User: The target is the ribonuclease P protein component from Chloroflexota.
Target sequence: MDKEERLRRRSQFAEIREHGETWACDLVVLKAAPNGLGRNRYGFIAGKRLGKAVARNRVKRLLREVARSTPTKPGWDVVFIARNRAVAANYQQVASAVTRLLLRAQILADGSEAKRMSRA
Starting nanobody (VHH), numbered sequentially: EVQLLESGGGEVQPGGSLRLSCAASGFSSSNSISSWYRQAPGKQREWVSEIIFIDLIFYAESVKGRFTISRDNAKNTLYLQMSSLRAEDTAVYYCAKTPLGGSGPNTRHWGQGTLVTVKP

Modelled complex:
């Protein structure tokens, strides 16, 4: 995953707010919208009430690392928003949460393969 | 059934203040995304502000420092305190709420709007 897979904070976030769909679990909220490109772009948000800057930066880094290692379909702008419970979560818990949300949104590449196999 | 009812619009002089309210029924506000949008005559609807869950608050650049979004969970009501109003703030203001939960995409619900007119 290269560095140009990051959402710029300006007009791109506005597009997701206008046209994006939303999924949630107890650790994370996912907002996603198609972007018309051949690649994905990611944003990571941790609110001030999650804690001090060190805690917020840890959670954002954790989400970024999980997103980097989770295969996704191309053409999506995706924002992950940490919930308070994410502060105490480990990598495995966050990875499970992110994967489930991407599956529900039909953005997960491995989720598409699982659905095709169930028809066999 | 989700129902949203805006109130508090009216006519105000430049530099004045208004407080908009959005009363919600049919779901809990604390597990939702709550937003304000506005649409001026002849323009596209634009996002103004939102609260995600209890503590993630965002503002459009054009209103930052002048508008404050808040809510009262006991009354299930979303507020927009508008200060230092300008002519360009004249618009129909809509609240929108997206209840979060379940396995599918979460549906955004809209109120009917309340008119804010800023006049000399």
């Amino acid at each position: 995953m290269d560095k140009e897979e990051r959402l710029r904070r300006r007009s791109q976030f506005a597009e997701i707010r206008e046209h994006g769909e939303t999924w949630a679990c107890d650790l994370v909220v996912l907002k996603a919208a198609p972007n018309g490109l051949g690649r994905n772009r990611y944003g990571f948000i941790a609110g001030k009430r999650l804690g001090k800057a060190v805690a917020r930066n840890r959670v954002k880094r954790l989400l970024r690392e999980v997103a980097r290692s989770t295969p996704t379909k191309p053409g999506w702008d995706v924002v992950f928003i940490a919930r308070n419970r994410a502060v105490a979560a480990n990598y495995q818990q966050v990875a499970s949460a992110v994967t489930r949300l991407l599956l529900r949104a039909q953005i997960l590449a491995d989720g598409s393969e699982a659905k095709r196999m169930s028809r066999a | 059934e989700v129902q949203l009812l805006e109130s508090g619009g009216g006519e105000v002089q430049p530099g004045g203040s208004l407080r908009l309210s959005c009363a919600a029924s049919g779901f809990s506000s604390s597990n939702s995304i709550s937003s304000w949008y506005r649409q001026a005559p002849g323009k596209q609807r634009e996002w103004v502000s939102e609260i995600i869950f209890i503590d993630l608050i965002f503002y459009a650049e054009s209103v930052k420092g002048r508008f404050t979004i808040s809510r009262d969970n006991a009354k299930n009501t979303l507020y927009l305190q508008m200060s230092s109003l300008r002519a360009e703030d004249t618009a129909v203001y809509y609240c929108a709420k997206t209840p979060l939960g379940g396995s599918g995409p979460n549906t955004r619900h809209w109120g009917q709007g309340t008119l804010v007119t800023v006049k000399p």

All structures and binding effects here are computed predictions that only experiments could confirm.

Round 1 makes p.Leu56Thr and p.Phe58His in the binder's CDR2. The starting design, our reference, has no reliable pose, so its contacts are unknown. Is the variant a stronger binder or a weaker one?

Model: Neither; it is predicted to bind about equally. Making these hydrophobic residues more polar leaves the pose uncertain, and the reference stays.

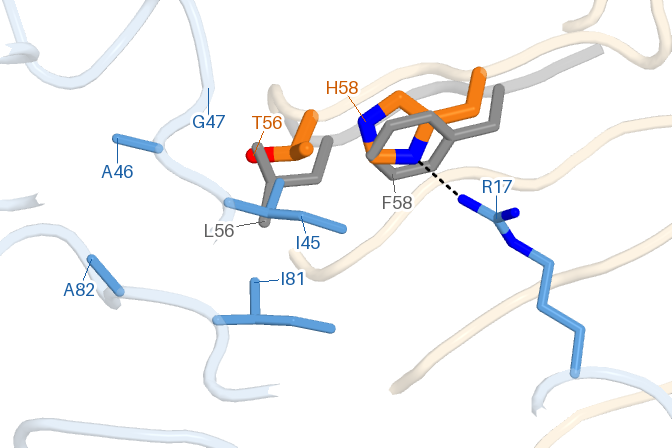
p.Leu56Thr and p.Phe58His, old side chains gray and new orange, with target Arg17, Ile45, Gly47 and Ile81 in blue. Dashes in these pictures mark polar contacts in a single prediction; the discussion ignores those that don't recur across predictions.

User: Round 2 shortens a CDR2 acid whose partners are unknown. Characterise the effect of p.Glu50Asp on binding.

Model: Unfavourable: predicted binding suffers. Aspartate keeps the charge, so reach may matter, but there is no dependable pose to check this against.

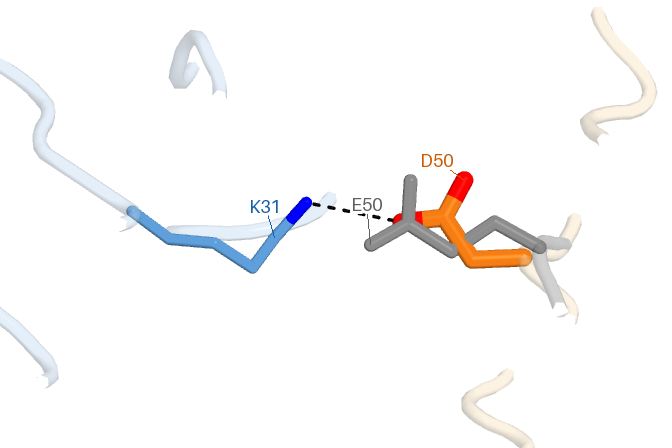
p.Glu50Asp with target Lys31, the old binder overlaid on the new pose.

User: Round 3 combines p.Ile52Tyr and p.Phe53Val in CDR2 with p.Leu100Phe in CDR3, all without established contacts. Would swapping the reference for this variant improve our hit?

Model: No, it is a predicted setback. The binder's placement stays unclear, and none of the three can be singled out.

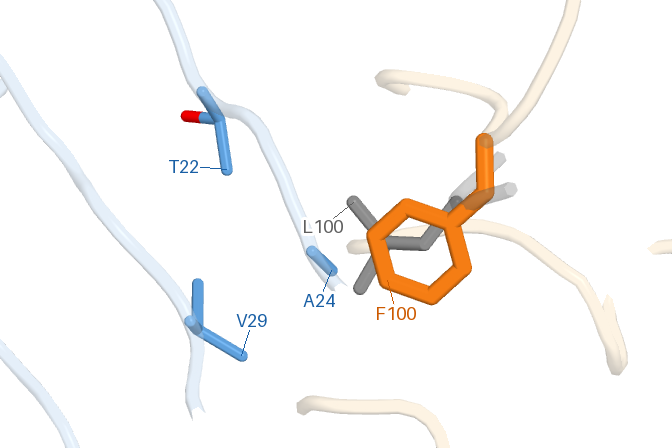
p.Leu100Phe with target Thr22, Ala24 and Val29.

User: Round 4 pairs p.Phe58Ser with p.Leu100Phe, again with the old contacts unknown. If built, would this beat the reference?

Model: Probably not; it is expected to fall short. Its pose is also uncertain. Both variants carrying binder Phe100 fare worse, but neither tests it alone.

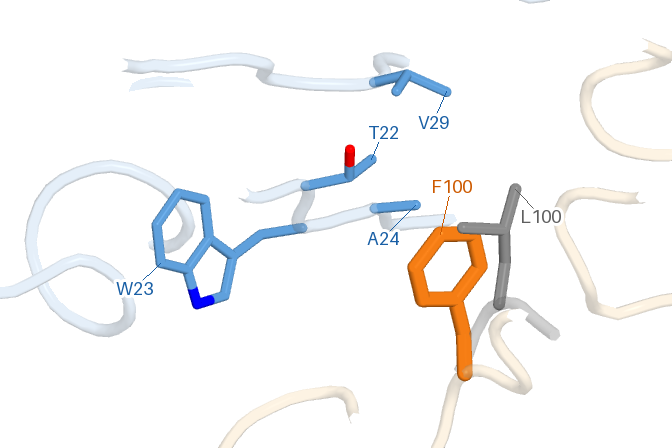
p.Leu100Phe with target Thr22, Trp23, Ala24 and Val29.

User: Round 5, p.Glu50Ala, returns to the CDR2 acid with no assigned partner. Would this variant lose grip on the target?

Model: Yes, its modelled grip loosens. No trustworthy contacts emerge, but since both shortening and removing the acid hurt, glutamate's length and charge may be useful together.

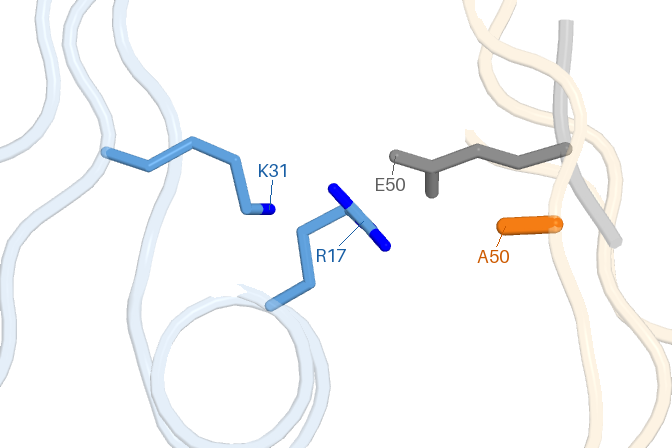
p.Glu50Ala with target Arg17 and Lys31.

User: Round 6 makes p.Phe58Ile in CDR2, plus p.Gly104Phe and p.Pro105Met in CDR3, where contacts are likewise unresolved. Say whether this hurts or helps.

Model: It hurts predicted binding. Replacing glycine and proline could reshape CDR3, though with three substitutions and no settled pose, that is speculation.

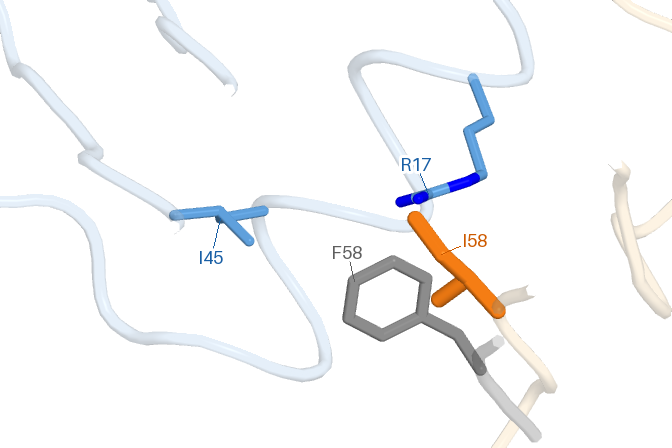
p.Phe58Ile with target Arg17 and Ile45.

User: Round 7 is p.Ile33Arg, at a CDR1 residue with no known partner. Stronger than the reference, or weaker?

Model: Weaker, by prediction. Added positive charge may suit this arginine-rich target poorly, but the pose is too doubtful to tell.

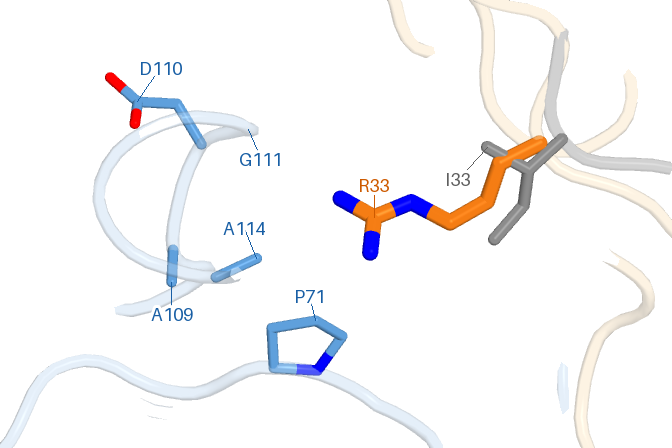
p.Ile33Arg with target Pro71, Ala109 and Asp110, the old binder overlaid on the new pose.

User: Round 8 enlarges a CDR3 leucine whose contacts are undetermined. How would you characterise p.Leu100Trp?

Model: Unfavourable: computed binding declines, still without a clear pose. Together with the phenylalanine variants, this suggests that aromatic bulk fits poorly at binder position 100.

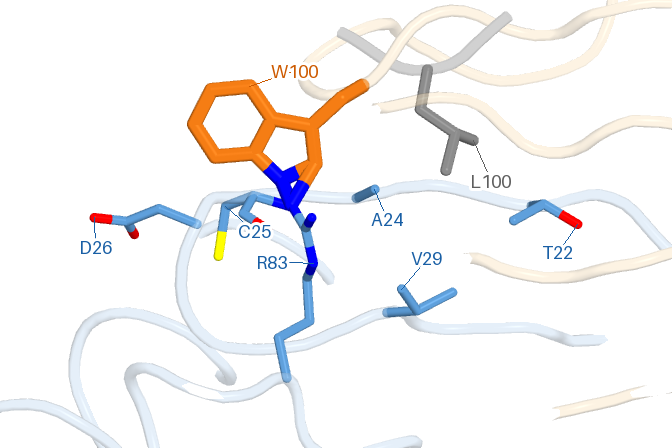
p.Leu100Trp with target Ala24, Val29 and Arg83.

User: Round 9 is p.Asn106Leu, replacing a CDR3 asparagine that cannot be placed on the target. Would the swap improve our hit?

Model: Yes, it is a predicted improvement and becomes the reference. The binder now has a credible pose, in which its Leu106 lies against target Thr22 and Trp23 and makes a backbone-to-backbone hydrogen bond with Thr22. Leucine probably covers this partly aromatic surface better than a polar amide can.

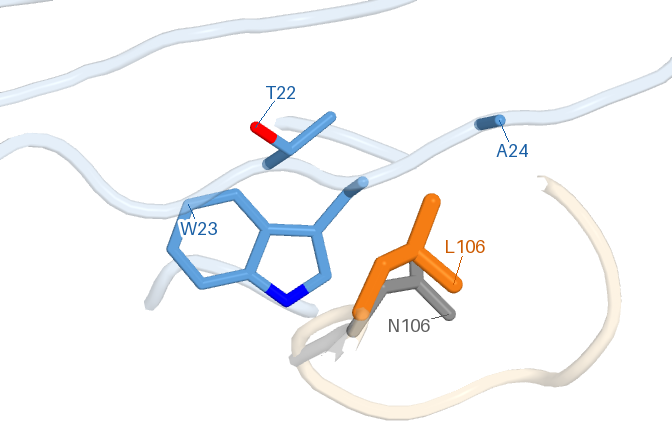
p.Asn106Leu with target Thr22, Trp23 and Ala24.

User: Round 10 makes p.Leu56Pro and p.Phe58Val. Both old residues rest on target Ile45, and the leucine also meets target Gly47. If built, would this beat the reference?

Model: Probably not; they are predicted to be about even, so the reference stays. Binder Pro56 meets target Ile81, and binder Val58 only grazes target Arg17. Binder Ser103 settles against target Arg104, while binder Phe53 leaves target Val29. The gains and losses may cancel.

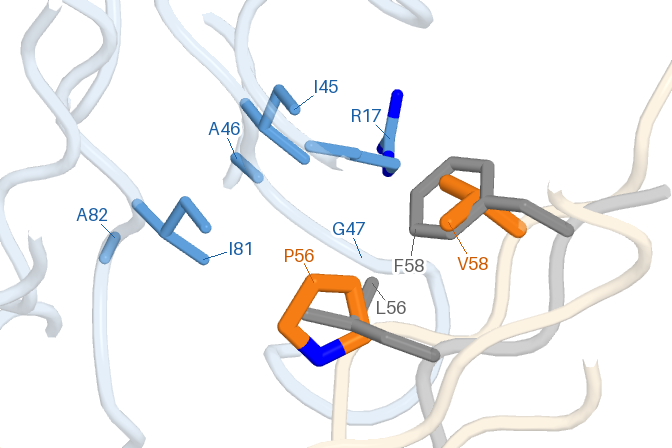
p.Leu56Pro and p.Phe58Val with target Arg17, Ile45, Gly47 and Ile81.

User: Round 11 is p.Asn31Gln in CDR1, where the asparagine hydrogen-bonds to target Arg83. Would the binder lose grip?

Model: No, its predicted grip stays about the same. Glutamine also bonds to target Arg83, so either amide length seems to serve. The substitution is not kept.

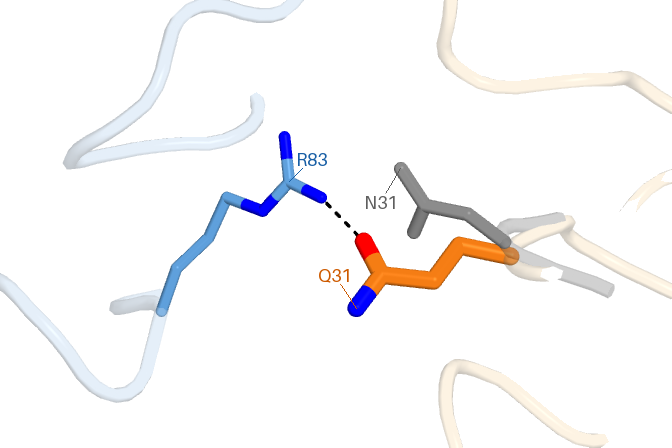
p.Asn31Gln with target Arg83.

User: Round 12 combines p.Phe53Trp and p.Ser103Gly. The phenylalanine sits against target Val29, Ile81 and Arg83, while the serine brushes target Trp23 and Arg104. Does this hurt or help?

Model: It hurts, according to the prediction. Binder Trp53 keeps target Ile81 and Arg83 but loses Val29, and the glycine makes the same faint contacts as the serine. The larger ring may fit less well, though its effect is not isolated.

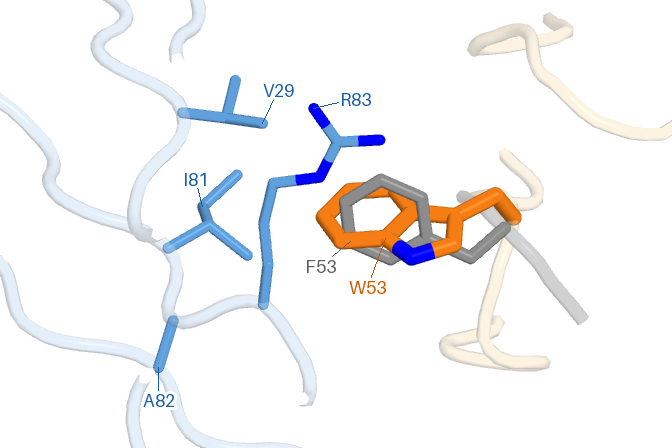
p.Phe53Trp with target Val29, Ile81 and Arg83.

User: Round 13 is p.Phe58Tyr, changing the CDR2 ring that contacts target Ile45. Which describes the variant better, a stronger binder or a weaker one?

Model: A stronger binder in the prediction, and the new reference. Binder Tyr58 leans on target Arg17 instead. In the binder's framework, Trp47 gains a backbone hydrogen bond to target Glu18, and Glu61 a salt bridge with target Arg10, while binder Arg45 and Arg108 lose their bonds to target Glu18. The more polar ring may suit the arginine's surroundings and shift how the framework sits.

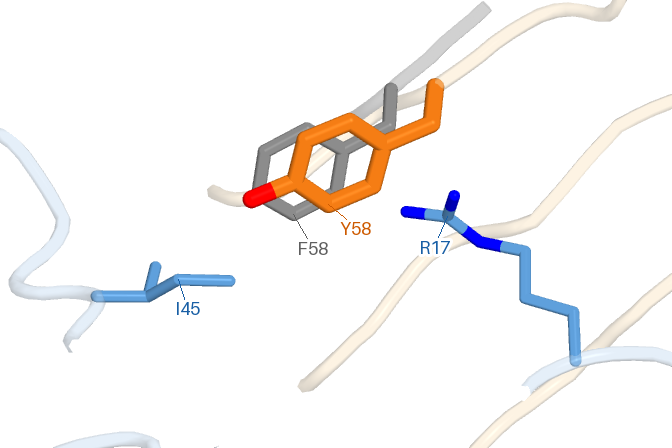
p.Phe58Tyr with target Arg17 and Ile45.

User: Round 14 is p.Leu106Val. The leucine covers target Thr22 and Trp23 and pairs backbones with Thr22. Characterise the effect.

Model: Unfavourable: modelled binding weakens. Valine keeps both interactions with target Thr22 but no longer reaches Trp23, a plausible cause. The binder's Phe53 also loses target Val29, and its Leu100 loses target Ala24. New packing of binder Ile52 on target Ile81 and a backbone hydrogen bond from binder Leu100 to target Arg83 apparently fail to compensate.

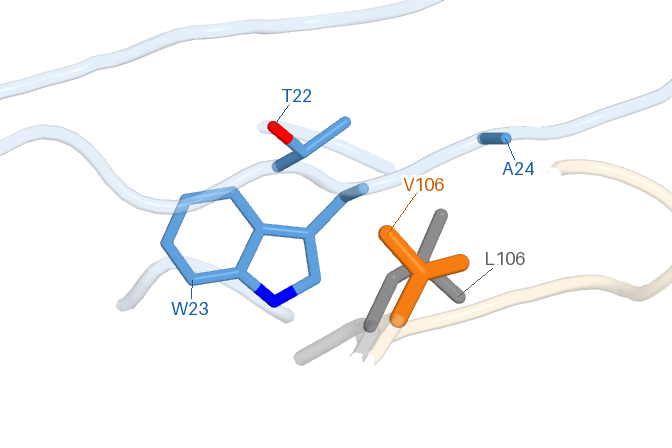
p.Leu106Val with target Thr22, Trp23 and Ala24.

User: Round 15 is p.Pro105Asp, at the CDR3 proline lying against target Trp23. Would this swap improve our hit?

Model: No, it is a large predicted setback, and the binder can no longer be placed reliably. Proline probably both stiffens the loop and offers the tryptophan a nonpolar face, neither of which aspartate would do.

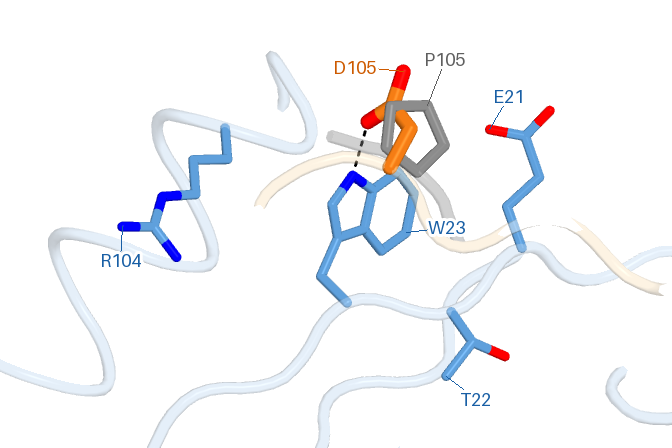
p.Pro105Asp with target Glu21, Thr22, Trp23 and Arg104.

User: Round 16 makes p.Ile54Asp, p.Asp55Glu and p.Gly104Ile. Binder Ile54 and Asp55 both touch target Arg49, the aspartate also hydrogen-bonding to its backbone. The glycine skims target Thr22 and Trp23. If built, would this beat the reference?

Model: Probably not; it is predicted to fall far short. Binder Asp54 has no stable contact, although the new glutamate lies along target Gly47, Lys48 and Arg49, bonding to the lysine and arginine backbones. Binder Ile104 meets target Ala24 and Arg104, but binder Leu106 loses its backbone bond to target Thr22, and binder Arg108 nears the like charge of target Lys31. A displaced CDR3 and lost CDR2 packing could both contribute.

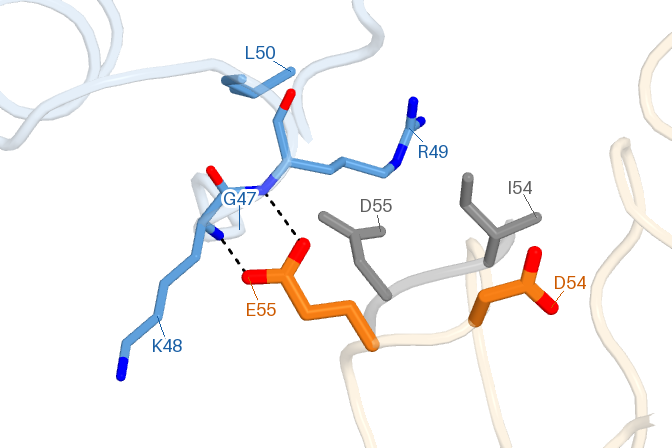
p.Asp55Glu and p.Ile54Asp with target Gly47, Lys48 and Arg49.

User: Round 17 pairs p.Asn31Asp with p.Ser103Gly. The asparagine hydrogen-bonds to target Arg83, and the serine lightly touches target Trp23 and Arg104. Would this variant lose grip?

Model: No, its predicted grip tightens, making it the reference. Binder Asp31 forms a salt bridge with target Arg83, and binder Gly103 pairs backbones with target Ala24. Binder Leu100 gains a backbone bond to target Arg83 and binder Pro105 reaches target Glu21, while binder Phe53 and Glu61 lose target Val29 and Arg10, respectively. Charge pairing and a closer backbone approach may both help, but neither is isolated, and the same glycine was in round 12's poorer variant.

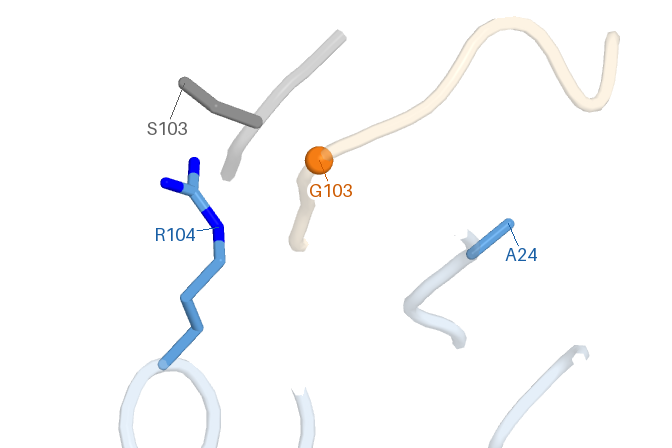
p.Ser103Gly with target Ala24 and Arg104.

User: Round 18 makes p.Ser32Thr in CDR1, with p.Thr98Ile and p.Gly102Asp in CDR3. The old serine and threonine have no lasting target contact, and the glycine just reaches target Ala24. Say whether this hurts or helps.

Model: It helps predicted binding, and all three are kept. Binder Asp102 fits against target Cys25 and forms a salt bridge with target Arg104. Binder Thr32 still lacks a steady partner, and binder Ile98 only grazes target Thr22.

Elsewhere, binder Asp31 adds a salt bridge with target Arg49, binder Phe53 regains target Val29, and binder Gly101 makes a backbone bond to target Arg83. Binder Tyr37 loses its bond to the backbone of target Arg17. The new acid is a plausible contributor, but it is not tested alone.

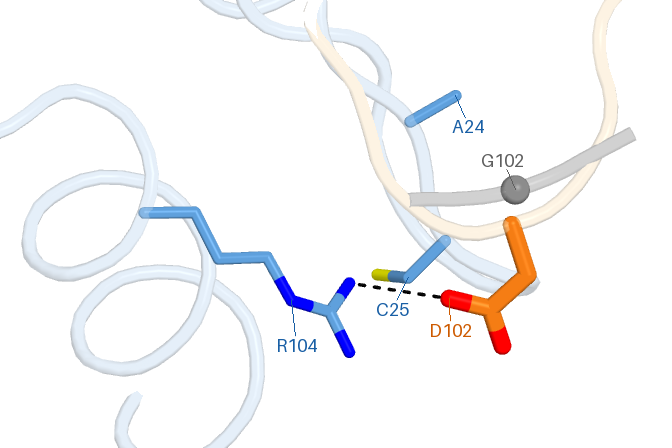
p.Gly102Asp with target Ala24, Cys25 and Arg104.

User: Which design is best overall?

Model: The round 18 design, predicted to bind far better than the start. It carries p.Asn31Asp, p.Ser32Thr, p.Phe58Tyr, p.Thr98Ile, p.Gly102Asp, p.Ser103Gly and p.Asn106Leu.
Final sequence: EVQLLESGGGEVQPGGSLRLSCAASGFSSSDTISSWYRQAPGKQREWVSEIIFIDLIYYAESVKGRFTISRDNAKNTLYLQMSSLRAEDTAVYYCAKIPLGDGGPLTRHWGQGTLVTVKP

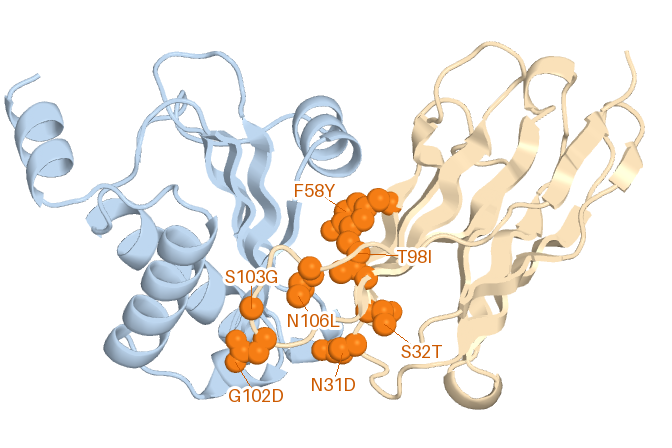
The final complex, target pale blue and binder pale orange, with side chains that differ from the start as orange spheres.

User: What does this target want from a binder?

Model: The predictions favour a CDR3 lying along the target strand from Glu21 to Cys25. Binder Pro105 and Leu106 give target Trp23 nonpolar cover, while binder Gly103 and Leu106 pair backbones with target Ala24 and Thr22.

They also favour acids facing arginines: binder Asp31 with target Arg49 and Arg83, binder Glu50 with target Arg17, and binder Asp102 with target Arg104. In CDR2, they prefer tyrosine at 58 against target Arg17, and retain phenylalanine at 53 over target Val29 and Ile81 and aspartate at 55 beside the backbone of target Lys48 and Arg49.

On the binder, they argue against aspartate at 105, a shorter or polar residue at 106, trimming Glu50, aromatic bulk at 100 and arginine at 33. Tryptophan at 53, an acid at 54 and bulk at 104 also look risky, though each appears only alongside other substitutions.